Review of a minibinder against Christiangramia dihydroorotase

The target is dihydroorotase from Christiangramia, possibly a single domain of it.

Target sequence: MKTILSLLFGFFISISAHAQEIPEVVVGETLEIGEAQQYGYAQIKLPPSNFILKQVGMLNFNDLKGTQVVVSKIKPSGNDEKTVILKRKDGKKFFGKFPFIKASYPKALVSGELNKV

Starting binder: QKLTARDLAMITMAVVRAGPSESELRRIARDVVRFARKYANDREILRLLREAARALRNESPIVQRFIQSMIDELQ

Computed backbone of the complex, before any changes:
């Protein structure tokens, strides 16, 4: 019984450590926007603007899902967190208006809001 | 298009997550209410805002303050 508990405990520690292994991100890298959370993206941030107001009822986060983006700039944000500045890979603007969006990295990767391609 | 409590909850979270100042929040609250009036009367907007407040009850205190600012615009 004690041996089984030790194996389970080691297994939990191993899972937690692997869950914290975060791939590095570099300028020029292509990422993909994934699933939003319950009430939109928490780690991907759009500017507060009249754009949000125009999208009432039409703020369809499925329009962002699957969009390939390129890391344009990386800013340190404290601890191991970074702010990544993203542009669309196809050169178009987000919702026809915003050339860039921001995301918290690695939080956006861990949450599934951004994915490696 | 029918305005829903989910729409107002999504707008609320998008606004709050963008990190506006308190003065910006008050201005945006007025703008959201003005926009919402295109889709519903004030009584319905109030009902939907209260429903959104319940749905977002476990979010940060600034979320409830922003919703209250929108409610205050209707009363």
């Amino acid at each position: 019984m004690k041996t089984i508990l030790s194996l389970l405990f080691g297994f939990f520690i191993s899972i937690s450590a692997h869950a914290q292994e975060i791939p590095e991100v570099v300028v020029g890298e292509t990422l993909e926007i994934g699933e939003a959370q319950q009430y939109g993206y928490a780690q991907i941030k759009l500017p507060p603007s009249n754009f949000i107001l125009k999208q009432v009822g039409m703020l369809n986060f499925n329009d962002l899902k699957g969009t390939q983006v390129v890391v344009s700039k990386i800013k340190p944000s404290g601890n191991d967190e970074k702010t990544v500045i993203l542009k669309r890979k196809d050169g178009k603007k987000f919702f026809g208006k915003f050339p860039f969006i921001k995301a918290s990295y690695p939080k956006a990767l861990v949450s599934g809001e951004l994915n490696k391609v | 298009q029918k305005l829903t409590a989910r729409d107002l909850a999504m707008i609320t979270m998008a606004v709050v997550r963008a990190g506006p100042s308190e003065s910006e929040l008050r201005r945006i609250a007025r703008d959201v209410v003005r926009f919402a009036r295109k889709y519903a009367n004030d009584r319905e907007i109030l009902r939907l805002l209260r429903e959104a407040a319940r749905a977002l009850r476990n979010e940060s205190p600034i979320v409830q303050r922003f919703i209250q600012s929108m409610i205050d615009e209707l009363q």

All structures and binding outcomes here are computational predictions, and none comes from an experiment.

The first variant, A14S, is predicted to be neutral. It adds a hydroxyl to the binder's first helix, but neither it nor the start settles reliably on the target, so the start remains the incumbent.

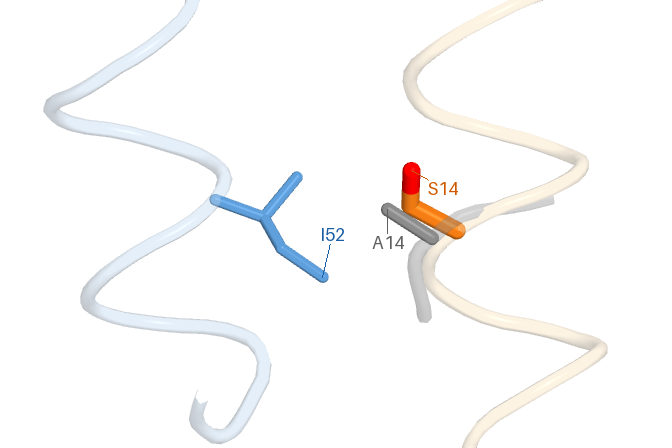
A14S is shown near target I52, with the old side chain gray, the new one orange and target residues blue. Only one of the repeated predictions is pictured each time, with dashes for its possible hydrogen bonds; the text goes by what most predictions agree on, which may be fewer bonds.

I11L+R17L+F35M+L56F is predicted to be deleterious. It reshapes hydrophobic side chains on all three helices and removes a charge. The binding mode stays uncertain, and no single mutation can be blamed.

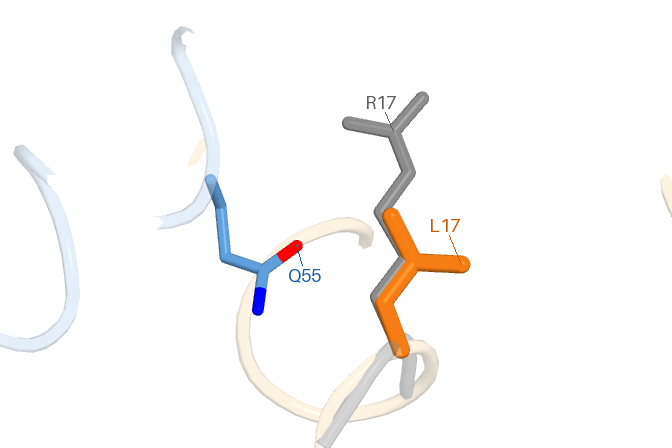
R17L is shown near target Q55, with the old binder overlaid on the new pose.

F35I is neutral in the prediction. A branched aliphatic side chain replaces a ring on the second helix, and the binder still has no defined position on the target.

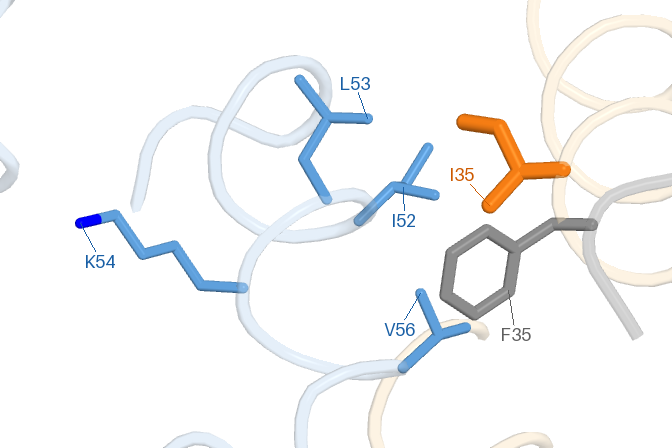
F35I is shown with target I52, L53, K54 and V56.

M13Y is expected to be deleterious. It puts a bulky ring in place of a flexible side chain on the first helix, though there are no trustworthy contacts to explain the loss.

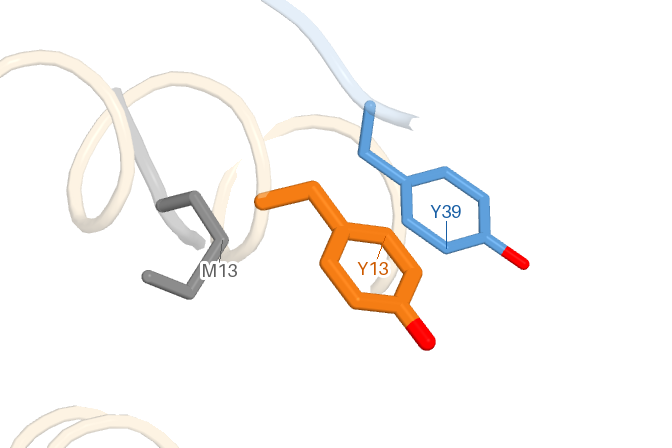
M13Y is shown with target Y39.

A9K+M10R+F35H+L56I is also predicted to be deleterious. Adding positive charges to the first helix may cost it useful nonpolar surface, but the docking remains unresolved and the mutations cannot be separated.

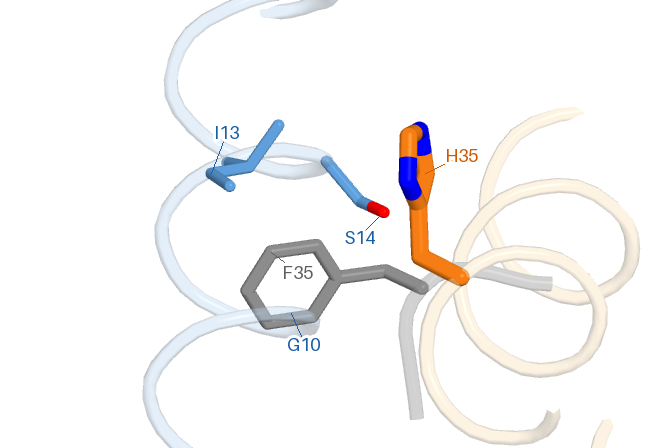
F35H is shown near target G10, I13 and S14, with the old binder overlaid on the new pose.

R6H+M10V+V15A+F35Y is predicted to be beneficial and becomes the incumbent. For the first time the binder has a credible binding mode. On its first helix, H6 rests against target Y39, and V10 against target Y39 and F61. On its second, Y35 meets target M58, while A15 makes no lasting contact. Rings and a compact nonpolar side chain plausibly suit this aromatic, hydrophobic patch, but the credit belongs to the set.

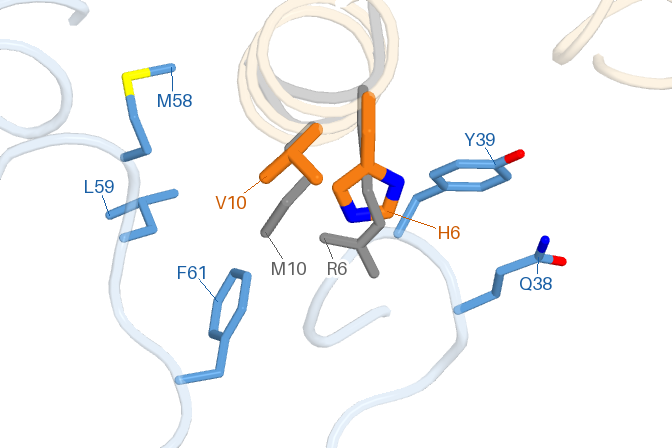
M10V and R6H are shown with target Q38, Y39, M58, L59 and F61.

R17S is predicted to be strongly deleterious. In the incumbent, R17 reaches from the first helix to hydrogen bond with the backbone of target Y39 and lie against target A42. Serine is probably too short to do the same, and the binding mode becomes uncertain again.

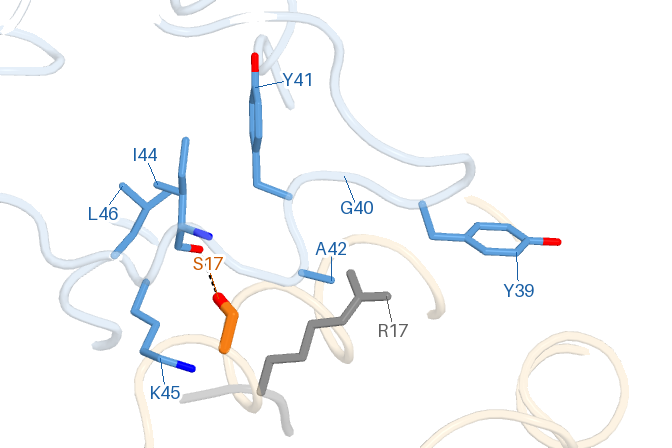
R17S is shown with target Y39, G40, Y41, A42 and neighboring residues.

A14T is beneficial in the prediction and is carried forward. Alanine only grazes target L59, whereas threonine packs against target L46 and F61. The binder's own Y39 also gains contact with target M58. The slightly larger side chain seems to fill a hydrophobic gap. Serine lacks threonine's methyl group, but its earlier neutral result came in a binder without a settled pose, so the comparison is loose.

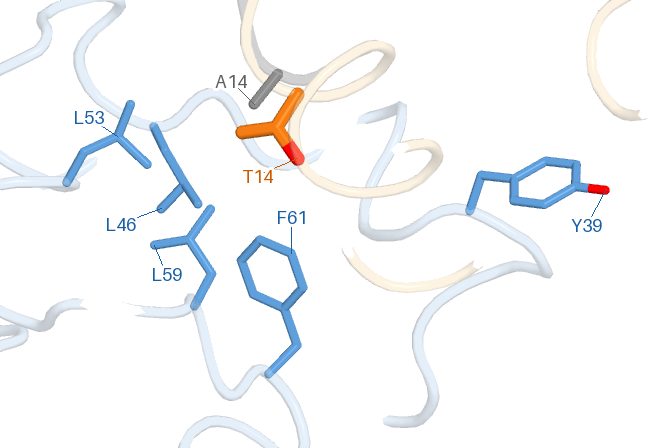
A14T is shown with target Y39, L46, L53, L59 and F61.

For L3Y, the predicted effect is severely deleterious. L3, in the loop before the binder's first helix, sits against target M58, and with tyrosine no dependable pose remains. The larger, more polar ring may not fit where leucine does.

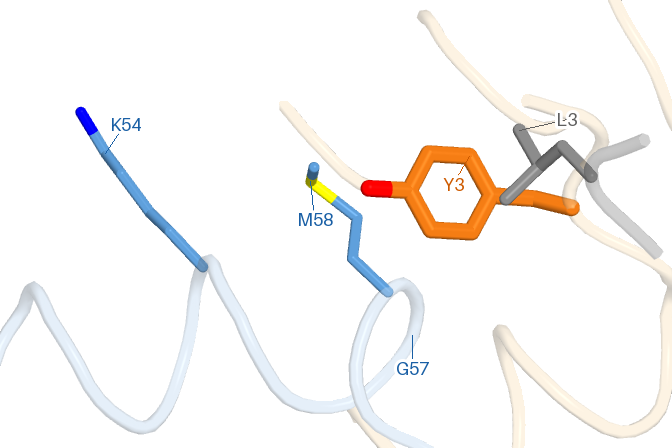
L3Y is shown with target K54, G57 and M58.

L56E is predicted to be deleterious. L56, on the binder's third helix, leans on target Y39, while glutamate makes no persistent contact. The binder shifts, and its own Y39 loses target M58. A charged group is probably a poor partner for the target's ring.

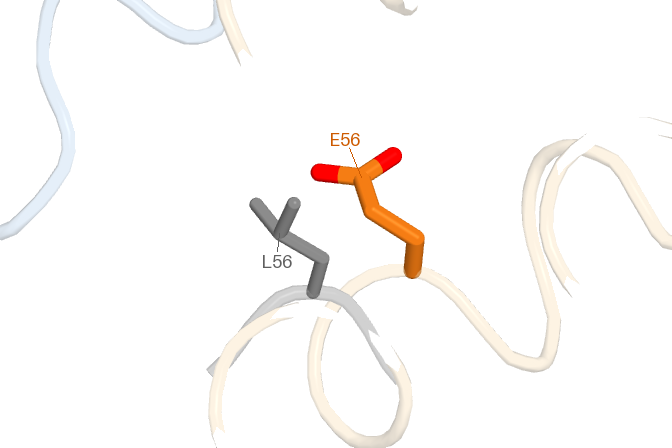
L56E is shown with the old binder overlaid on the new pose and no target residue close enough to draw.

M13I is computed to be deleterious. Both side chains touch target Y39, but the binder loses contacts elsewhere: the hydrogen bond from R17 to the target Y39 backbone, A18 against target P48, and its own Y39 against target M58. Together with M13Y, this suggests that a slender, flexible side chain seats the helix better than a branched or aromatic one.

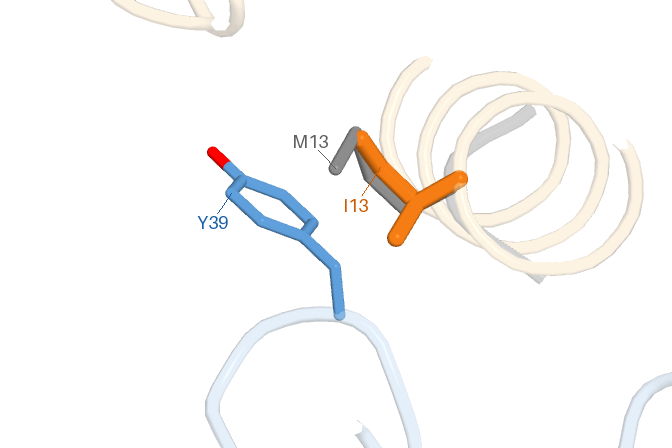
M13I is shown with target Y39.

R17F is predicted to be strongly deleterious. R17 by now hydrogen bonds to the backbone of target Y39 and G40 and lies along target Y41 and A42. Phenylalanine offers bulk but no donor, and the pose is no longer reliable. Taken with R17S, it implies that this loop needs both reach and hydrogen bonding.

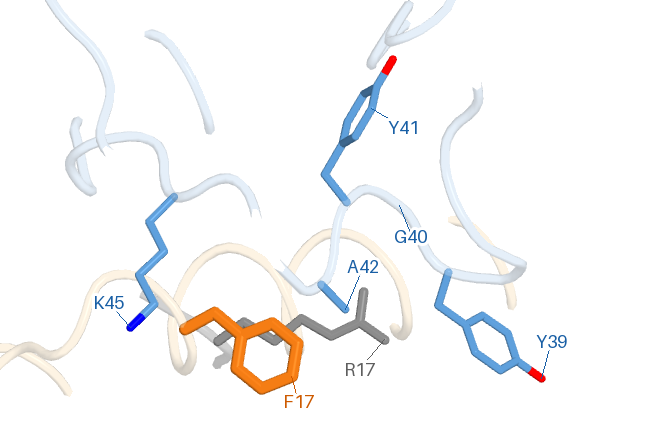
R17F is shown with target Y39, G40, Y41, A42 and K45.

D7E+D31E+Y35R+L56I is expected to be heavily deleterious. In the incumbent, D7 has no stable target contact, but D31 hydrogen bonds to target N50. Y35 hydrogen bonds to the target L53 backbone and rests on target L53 and K54, and L56 touches target Y39. The variant has no convincing pose. A longer acid could misalign the bond to N50, and arginine could be repelled by K54, but neither effect is isolated.

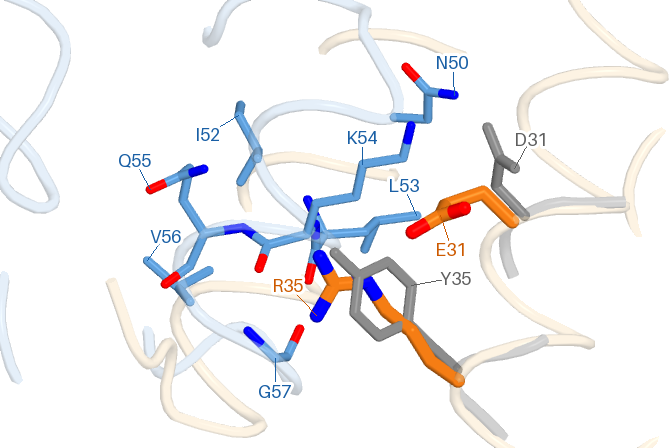
Y35R and D31E are shown with target N50 and I52 through G57, with the variant overlaid on the earlier pose.

V32H is predicted to be strongly beneficial and gives a new incumbent. Valine, on the second helix, only brushes target L53. Histidine packs against it and hydrogen bonds to target S49, so a polar ring appears to suit both neighbors. Binder T14 gains contact with target S49, binder I28 with target N50, and binder Y39 hydrogen bonds to the target M58 backbone. Binder A18 gives up its contact with target P48.

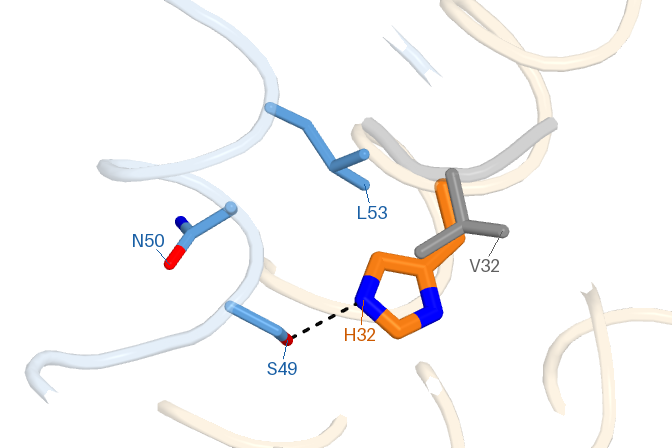
V32H is shown with target S49, N50 and L53.

L46I comes out neutral in the prediction and is not kept. Neither side chain at this position on the binder's third helix holds a contact with the target, which fits the lack of change.

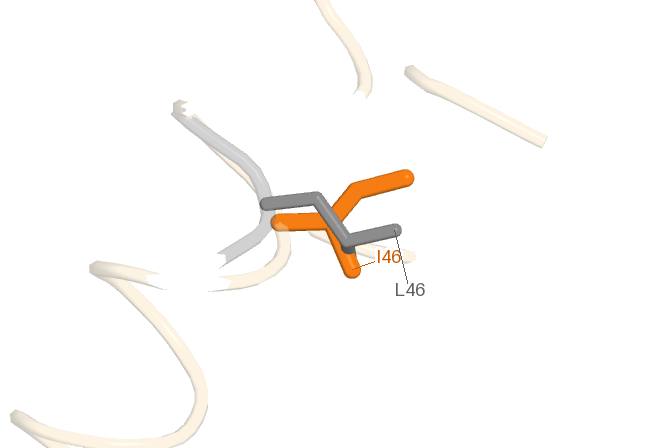
L46I is shown with no target residue close enough to draw.

L56R is predicted to be severely deleterious. Replacing the leucine that rests on target Y39 leaves the binder without a well-defined pose. Since both charges fare poorly here, the position probably needs a nonpolar side chain. Isoleucine and phenylalanine appear only in combined variants, so their own effects are unknown.

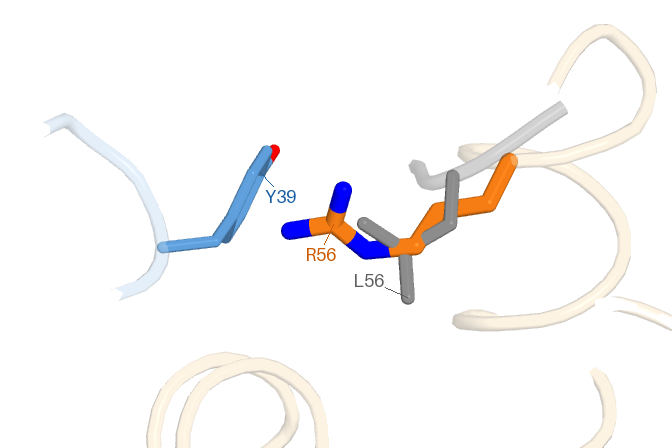
L56R is shown with target Y39, with the variant overlaid on the earlier pose.

R27D is predicted to be neutral, and the incumbent stays. Neither side chain at this second-helix position engages the target steadily. Elsewhere, binder R17 gains a backbone hydrogen bond with target K45, and binder Y35 touches target N50 and M58. Binder V10 loses target F61 and binder T14 loses target S49, so the changes may offset each other.

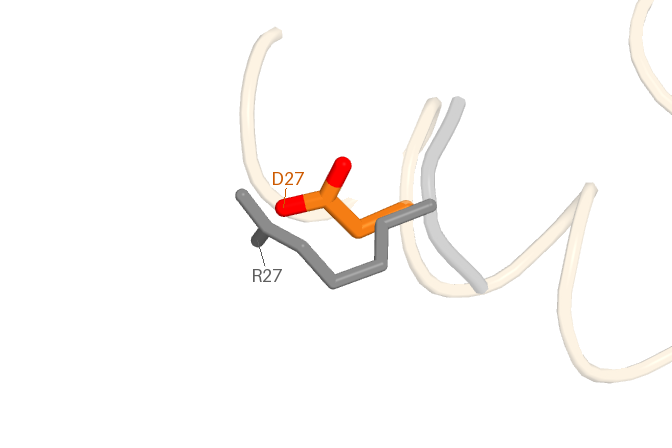
R27D is shown with no target residue close enough to draw.

The best design overall carries R6H+M10V+A14T+V15A+V32H+F35Y. It is predicted to bind far better than the start, with a confidently modelled interface.

Final binder: QKLTAHDLAVITMTAVRAGPSESELRRIARDHVRYARKYANDREILRLLREAARALRNESPIVQRFIQSMIDELQ

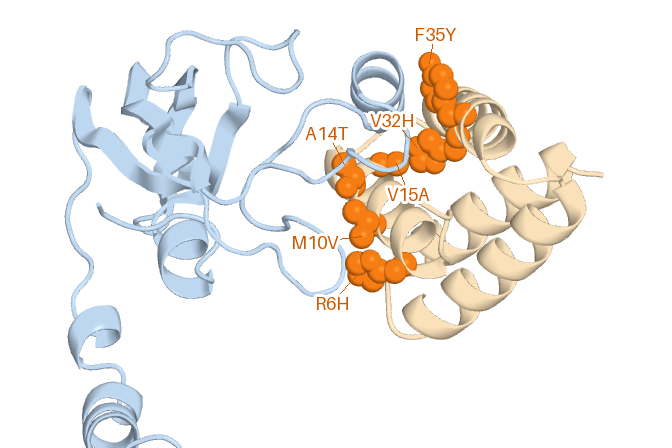
The final complex is shown with the target pale blue, the binder pale orange and the side chains that differ from the start as orange spheres.

The predictions favor a binder that covers the target's hydrophobic patch with small or aliphatic side chains and places hydrogen bonds around it. Target Y39 is surrounded by binder H6, A9, V10, M13 and L56, with flexible methionine preferred at 13 and a nonpolar side chain at 56. Binder V10, I11 and T14 cover target F61, with threonine preferred to alanine at 14, and binder L3 fits against target M58. Binder position 17 calls for a long donor such as arginine to reach the backbone of target Y39, G40 and Y41.

On the binder's second helix, the predictions favor a polar ring at 32 that can bond to target S49 while packing on target L53. The best design also has D31 bonded to target N50, Y35 on target L53 and K54, and its own Y39 bonded to the target M58 backbone, although their individual contributions are not established. The changes to avoid are tyrosine at binder position 3, branching or a ring at 13, a short or nonpolar side chain at 17, and either charge at 56. Binder positions 27 and 46 tolerate the mutations tried but show no predicted gain.